User: Here are the two sequences.

Target, a condensation domain-containing protein from Granulicella mallensis: MQQSAEKSIWIGMAAVKPRPGSETLSGSVSGAFVNVLTWASDSFEFREKAKELMDYLALDLIGVEDEEPLSERQKTGDMEPDITQIALEMKDNLRSIRYTTFHTWTETNA

Starting nanobody: QVQLQESGGGLVQAGGSLRLSCAASGNISGTGYMGWYRQAPGKEREFVAAILSDGITFYADSVKGRFTISRDNAKNTVYLQMNSLKPEDTAVYYCASYSLFYWGQGTQVTVSS

Here is the predicted structure of the unmutated complex.
């Protein structure tokens, strides 16, 4: 019996903060939320791959929320166009880890 | 499949307080993240505060120390306690959940000098 290796595309939201030197988020950004998409068999694997992505982007991963198979998310009918396009591209690369637009906040001037 | 309904907005003088509520209903499996955003006339929507399922919180610097986010999981409700309110806090406040897929209709907060 093979390991439970049947994978599907998962989506979930990562809460992140930039590390010094991150080129992904500007130096004025205090934090961000971003949706991550990756092939996974469960939420544990999703979270591991989200961590791998954020390490690559020089971001500290603070938390992961609302992770689930994309097929469950698609049942809502309200899919952002960029998520649809990303998912199509991922079907050709089972090792891809993708992400959407960052929803950021910055420090305000005192 | 998630419905978000904000309440608790109103008119208050500077220095006053308000408590906003956001009740989630429907299929609540996607409500681990709960957050508040606000939009003043002519400005872009901006982040205010968020709380994760494990209780970790985030605040915009402009509200730290004045606003407190909390949640009551038994009621599927998130709260925003807003103290020491300033005129620049005047905005429509929106609740968001489910990886920012669902947004409430908003509640008006007006702070007069």
């Amino acid at each position: 019996m093979q390991q439970s290796a049947e994978k599907s595309i998962w989506i979930g939201m990562a809460a992140v903060k930039p590390r010094p030197g991150s080129e992904t988020l500007s130096g004025s950004v205090s934090g961000a939320f971003v949706n991550v998409l990756t092939w996974a068999s469960d939420s544990f694997e999703f979270r591991e791959k989200a961590k791998e992505l954020m390490d690559y982007l020089a971001l500290d991963l603070i938390g992961v929320e609302d992770e689930e198979p994309l097929s469950e998310r698609q049942k809502t009918g309200d899919m952002e166009p960029d998520i649809t396009q990303i998912a199509l591209e991922m079907k050709d690369n089972l090792r891809s880890i993708r992400y959407t637009t960052f929803h950021t906040w910055t420090e305000t001037n005192a | 499949q998630v419905q978000l309904q904000e309440s608790g907005g109103g008119l208050v003088q500077a220095g006053g307080s308000l408590r906003l509520s956001c009740a989630a209903s429907g299929n609540i499996s996607g409500t681990g993240y709960m957050g508040w955003y606000r939009q003043a006339p002519g400005k872009e929507r901006e982040f205010v505060a968020a709380i994760l399922s494990d209780g970790i919180t985030f605040y915009a610097d402009s509200v730290k120390g004045r606003f407190t986010i909390s949640r009551d999981n038994a009621k599927n409700t998130v709260y925003l306690q807003m103290n020491s309110l300033k005129p620049e806090d005047t905005a429509v406040y929106y609740c968001a959940s489910y990886s920012l897929f669902y947004w409430g209709q908003g509640t008006q907060v007006t702070v007069s000098s």

Where do they meet?

Expert: The structures and binding effects discussed here are all predicted by computation, not measured. Numbering is sequential along each chain, not an antibody scheme. The nanobody covers target strands bearing Met13, Phe33, Ile62 and Trp105, an acidic stretch including Glu65, Asp66 and Glu68, and a helix carrying Arg73 and Thr76.

User: What does the binder edit Ser99Gly do in CDR3?

Expert: Predicted affinity rises, making this the running best. The backbone still hydrogen-bonds to target Asn35 and Asp66, and binder Tyr102 gains hydrogen bonds to target Thr76. Dropping the side chain may let the loop settle closer.

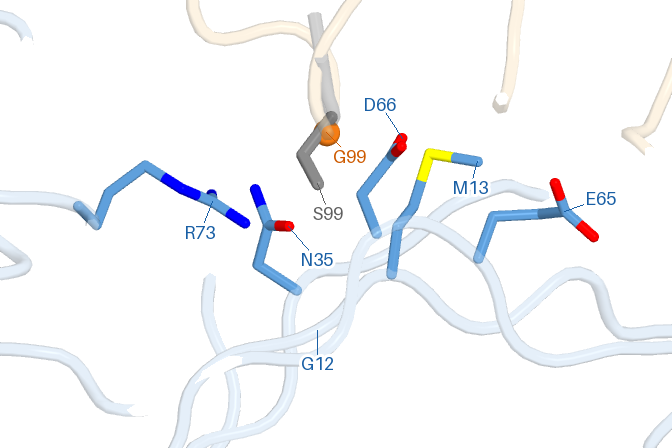
Ser99Gly near target Asn35 and Asp66, with the old side chain gray, the new orange and target residues blue. In every panel, a dashed line is a polar contact in that particular model; the text counts only contacts that most of the models share.

User: And Leu52Tyr in CDR2, with Phe101Leu and Tyr102Asn in CDR3?

Expert: Predicted affinity falls sharply, and the variant cannot be placed reliably. The original residues touch target Glu65, Ile83 and Thr76 respectively, but no single edit can be blamed.

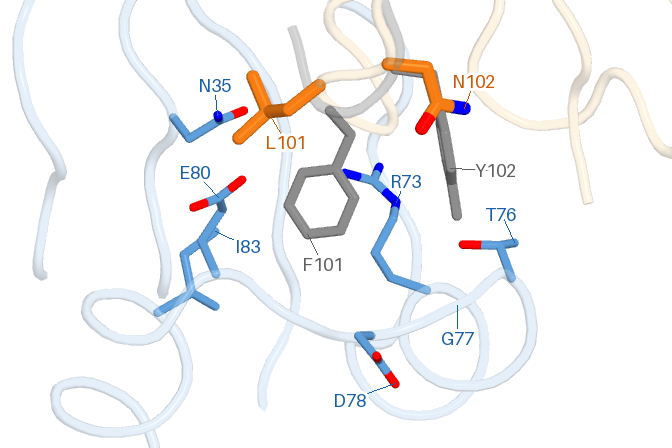
Phe101Leu and Tyr102Asn overlaid on the earlier pose, near target Arg73, Thr76 and Ile83.

User: What about Ser53Asn in CDR2?

Expert: The predicted effect is strongly negative. The backbone hydrogen bond to target Glu65 survives, but the side-chain one disappears. Serine's short hydroxyl probably meets the carboxylate at a distance that the longer amide cannot match.

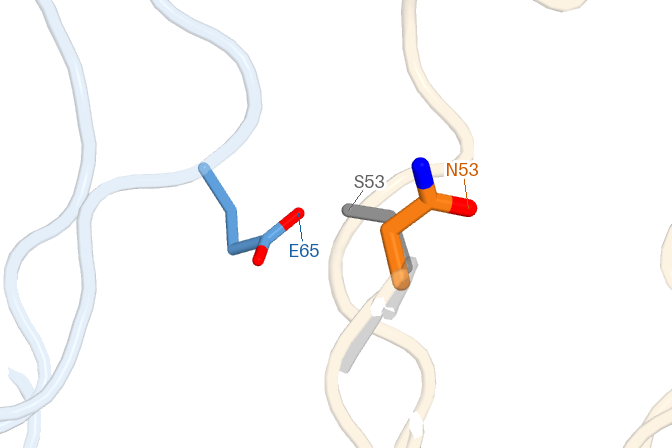
Ser53Asn beside target Glu65.

User: How does Tyr33Phe fare in CDR1?

Expert: Predicted affinity is higher, and this becomes the running best. The ring still lies against target Met13, Phe33 and Glu65, though a backbone hydrogen bond to Glu65 goes. This largely nonpolar spot may have no use for a hydroxyl.

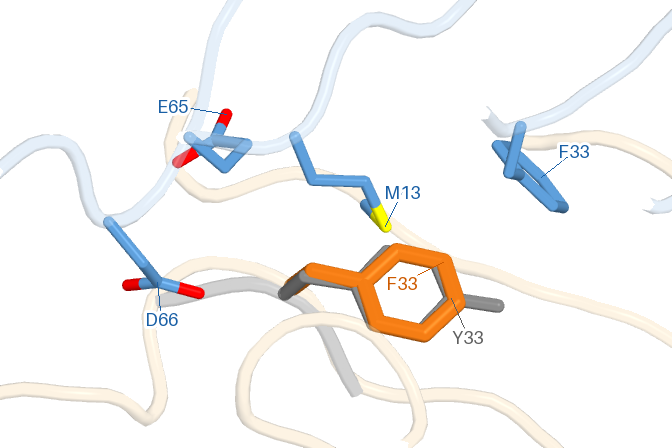
Tyr33Phe among target Met13, Phe33, Glu65 and Asp66.

User: And Phe101Gln?

Expert: Predicted affinity is essentially unchanged, so the edit is not kept. Glutamine trades contacts with target Ile11, Asn35, Glu80 and Ile83 for one with Arg73, suggesting that a ring is dispensable here.

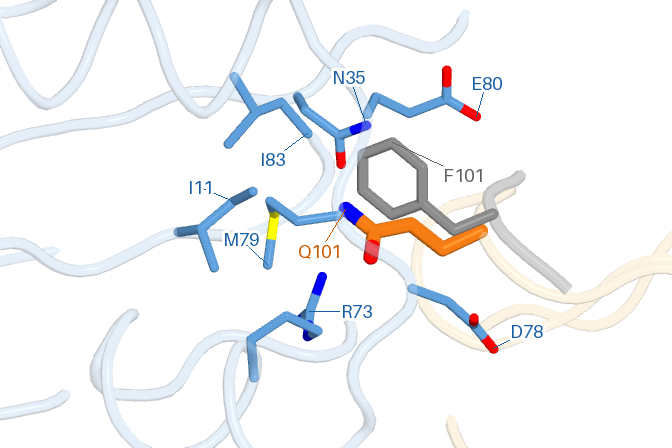
Phe101Gln near target Ile11, Arg73 and Ile83.

User: What does Phe33Leu do to the binder?

Expert: Predicted affinity falls. Leucine touches the same target residues but loses the backbone hydrogen bond to Asp66, while binder Tyr98 loses its bond to target Glu68. A flat ring probably fills this space better.

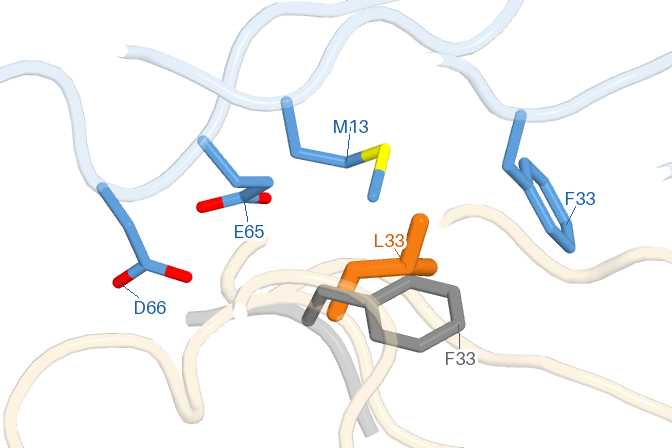
Phe33Leu beside target Met13, Phe33 and Asp66.

User: What about Phe58Asp and Tyr59Met in CDR2, plus Phe101Ala?

Expert: Predicted affinity is far lower, with no dependable binding geometry. Binder Phe58 normally nestles among target Ala15, Lys17, Phe33, Ile62 and Trp105. A carboxylate should suit that mostly greasy patch poorly, though the other edits may contribute.

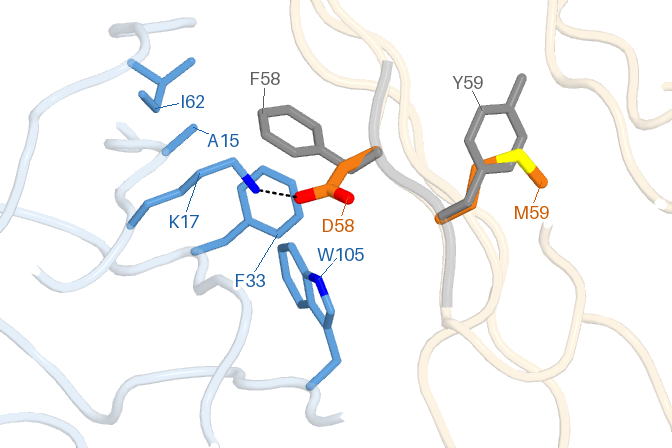
Phe58Asp and Tyr59Met near target Phe33, Ile62 and Trp105.

User: And Gly30Glu in CDR1, with Ile56Tyr and Tyr59His in CDR2?

Expert: The predicted effect is neutral, and the running best stands. Binder Tyr56 keeps contact with target Ile62 and hydrogen-bonds to Lys17, while the other two edited residues hardly engage. Backbone bonds to target Asp66 are lost in CDR1 and gained in CDR3, so the changes may cancel.

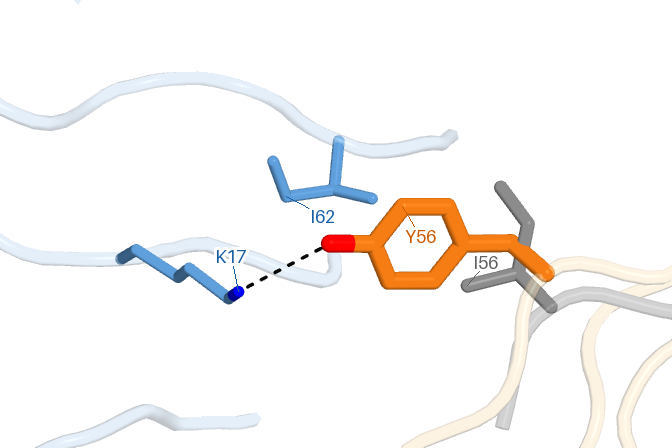
Ile56Tyr beside target Lys17 and Ile62.

User: How about Phe33Met?

Expert: Predicted affinity drops steeply. Methionine reaches target Met13 and Glu65 but loses the contact with target Phe33 and the backbone bond to Asp66. Being hydrophobic is apparently insufficient without an aromatic face.

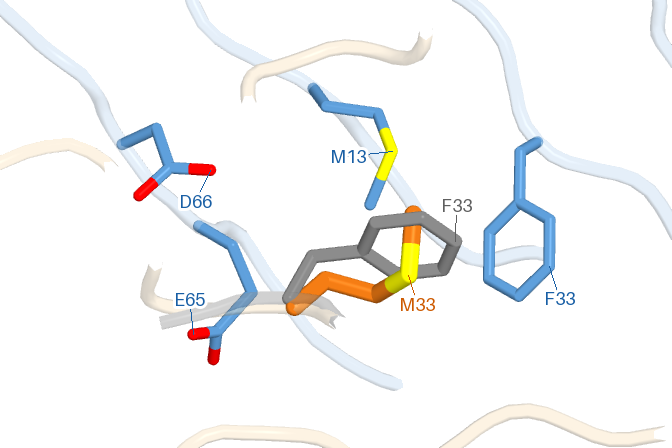
Phe33Met near target Met13, Phe33 and Glu65.

User: What does Phe58Tyr do?

Expert: Predicted affinity is much lower. The ring keeps target Phe33 and Trp105 but loses Ala15, Lys17 and Ile62. The added hydroxyl may not fit, displacing the ring from a snug seat.

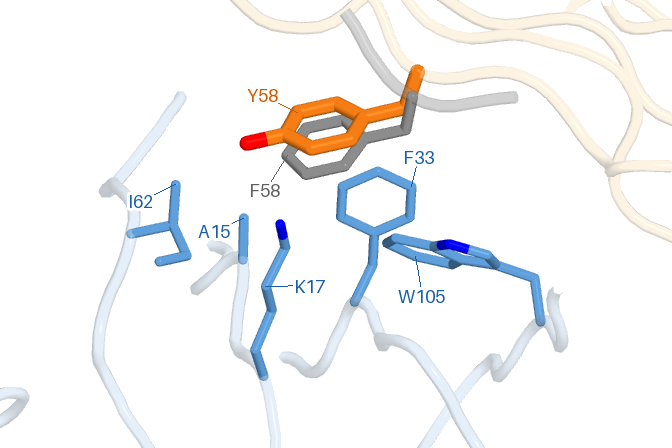
Phe58Tyr among target Ala15, Lys17, Phe33, Ile62 and Trp105.

User: And Tyr98Phe in CDR3?

Expert: The predicted effect is strongly negative. The hydrogen bond to target Glu68 vanishes, the pose shifts, and the ring leaves target Glu68 and Arg73 for Phe33. The hydroxyl seems to anchor this ring in its charged surroundings.

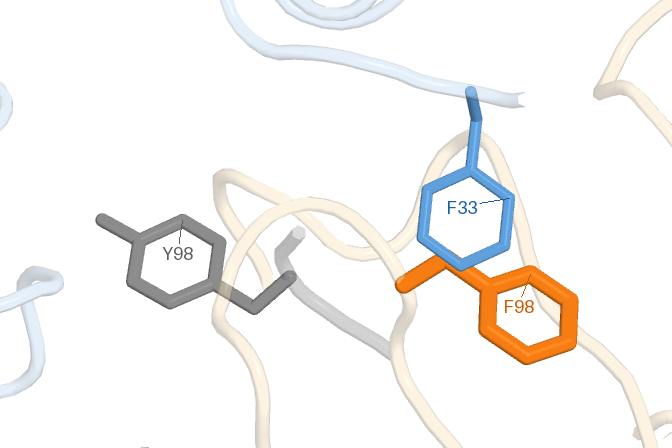
Tyr98Phe near target Phe33, with the old binder overlaid on the new pose.

User: What happens with Leu100Asn in CDR3?

Expert: Predicted affinity falls a long way, and no trustworthy pose emerges. Leucine rests against target His103, and a small polar amide probably cannot replace that nonpolar surface.

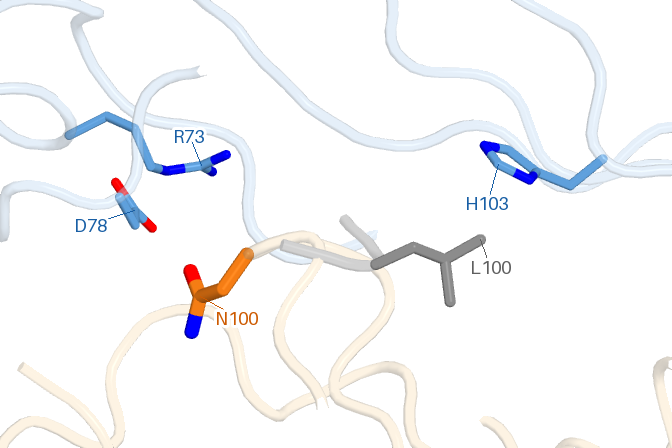
Leu100Asn overlaid on the earlier pose, near target Arg73, Asp78 and His103.

User: And Leu100Tyr?

Expert: Predicted affinity stays about level, so leucine remains. Tyrosine keeps target His103 and adds Met13 and Phe33, while the contacts of binder Phe101 rearrange. A ring evidently fits, but extra contacts do not guarantee a gain.

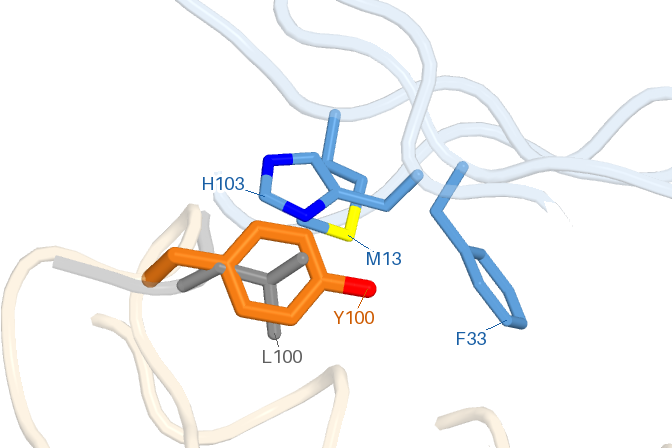
Leu100Tyr beside target Met13, Phe33 and His103.

User: What about Gly30Ala, Ile56Asn and Phe58Leu together?

Expert: Predicted affinity is lower. Binder Ala30 makes no lasting contact, Asn56 only grazes target Ile62, and Leu58 loses target Ala15, Lys17 and Ile62. Thinner coverage of that patch is a plausible cause, though the edits cannot be separated.

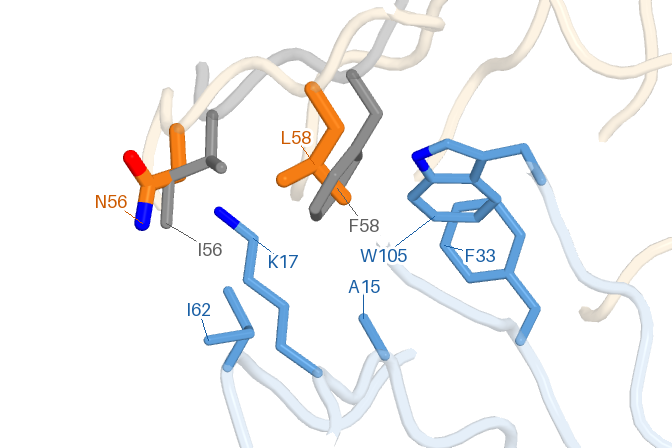
Phe58Leu and Ile56Asn near target Ala15, Ile62 and Trp105.

User: And Ser29Lys in CDR1, with Phe33Trp and Leu100Phe?

Expert: The predicted effect is positive, and all three enter the running best. Where serine only brushed target Asp66, lysine forms salt bridges with Glu68 and Glu72. Binder Trp33 keeps the ring contacts and adds a backbone bond to target Glu65, while binder Phe100 touches target Phe33 as well as His103. Charge pairing and broader aromatic contact may both help, but the credit belongs to the set.

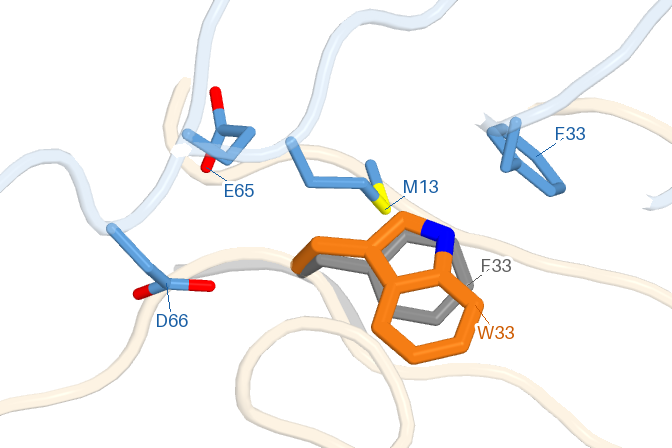
Phe33Trp among target Met13, Phe33, Glu65 and Asp66.

User: How do Ser53Asn, Ile56Val and Tyr98Leu fare?

Expert: Predicted affinity is far lower, and the placement is uncertain. Ser53Asn is already costly alone, and leucine cannot supply the hydrogen bond from binder Tyr98 to target Glu68. The valine's share is unknown.

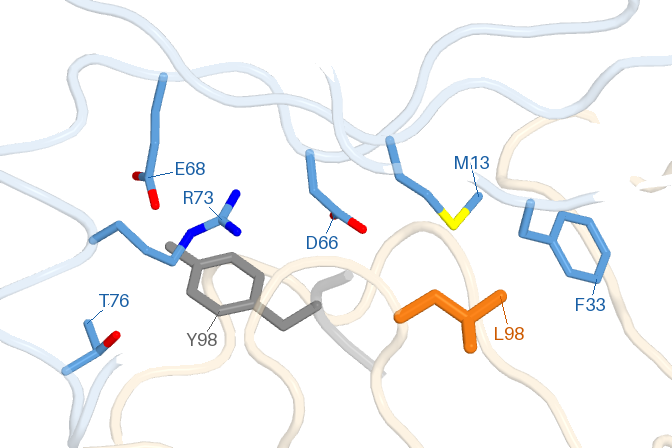
Tyr98Leu overlaid on the earlier pose, near target Asp66, Glu68 and Arg73.

User: What about Gly32Tyr in CDR1?

Expert: Predicted affinity falls. Like glycine, tyrosine only skims target Glu65 and Asp66, yet binder Trp33 and Tyr98 lose hydrogen bonds to target Glu65 and Glu68 respectively. The bulk may disturb its neighbors, despite new backbone bonds from binder Tyr98.

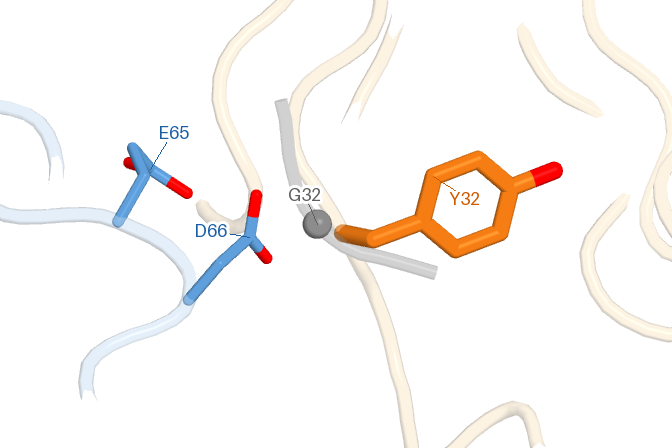
Gly32Tyr beside target Glu65 and Asp66.

User: And Gly99Thr?

Expert: Predicted affinity falls heavily, with no credible pose. Glycine's backbone hydrogen-bonds to target Asn35, and a branched side chain probably crowds that close approach, consistent with glycine outdoing serine.

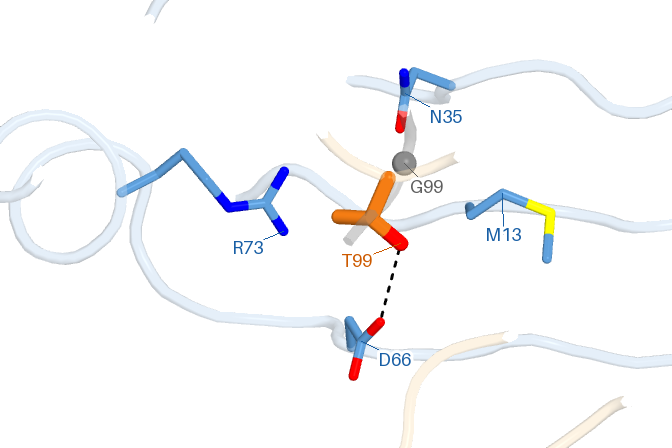
Gly99Thr near target Met13, Asn35, Asp66 and Arg73.

User: What about Phe58Trp, Tyr98Trp and Tyr102Thr?

Expert: The predicted effect is strongly negative, and the complex cannot be modelled with confidence. The tryptophans may crowd their sites, one removes the hydroxyl that bonds to target Glu68, and threonine replaces a ring lying against target Thr76. Their separate effects are unresolved.

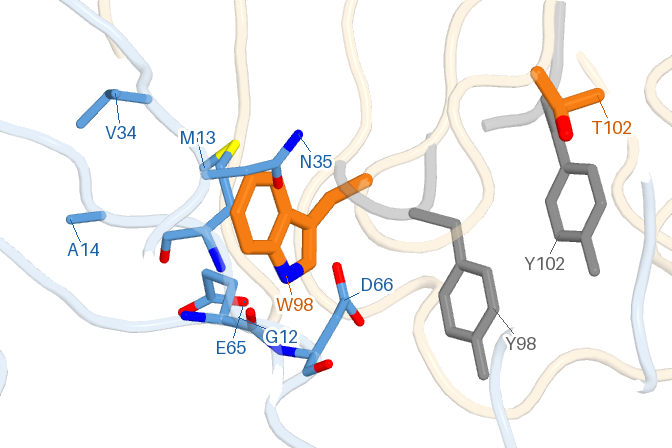
Tyr98Trp and Tyr102Thr overlaid on the earlier pose, near target Met13, Asn35 and Asp66.

User: Which design is best overall, and what does this target want?

Expert: The best carries Ser29Lys, Tyr33Trp, Ser99Gly and Leu100Phe. Its predicted affinity is far higher than at the start, and its interface is modelled confidently.

Best sequence: QVQLQESGGGLVQAGGSLRLSCAASGNIKGTGWMGWYRQAPGKEREFVAAILSDGITFYADSVKGRFTISRDNAKNTVYLQMNSLKPEDTAVYYCASYGFFYWGQGTQVTVSS

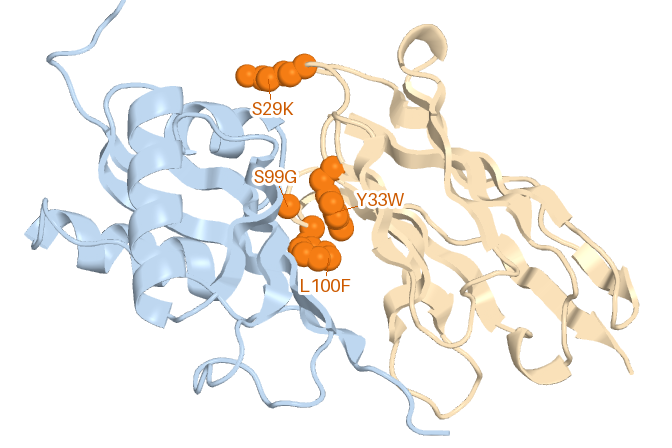
The whole final complex, target pale blue and binder pale orange, with side chains that differ from the start as orange spheres.

The predictions favor nonpolar rings over the target's strands: phenylalanine or tryptophan at binder position 33 against target Met13 and Phe33, phenylalanine at 58 by target Ile62 and Trp105, and leucine or an aromatic at 100 against target His103. Along the acidic stretch, they favor binder Ser53 and Tyr98 donating hydrogen bonds to target Glu65 and Glu68. Binder Lys29 complements those charges, though its benefit is not isolated. Glycine is preferred at binder positions 32 and 99, while 101 tolerates glutamine.

They disfavor leucine or methionine at binder position 33, asparagine at 53 or 100, and added bulk at 32 or 99. Even a hydroxyl matters: avoid adding one to binder Phe58 or removing it from Tyr98.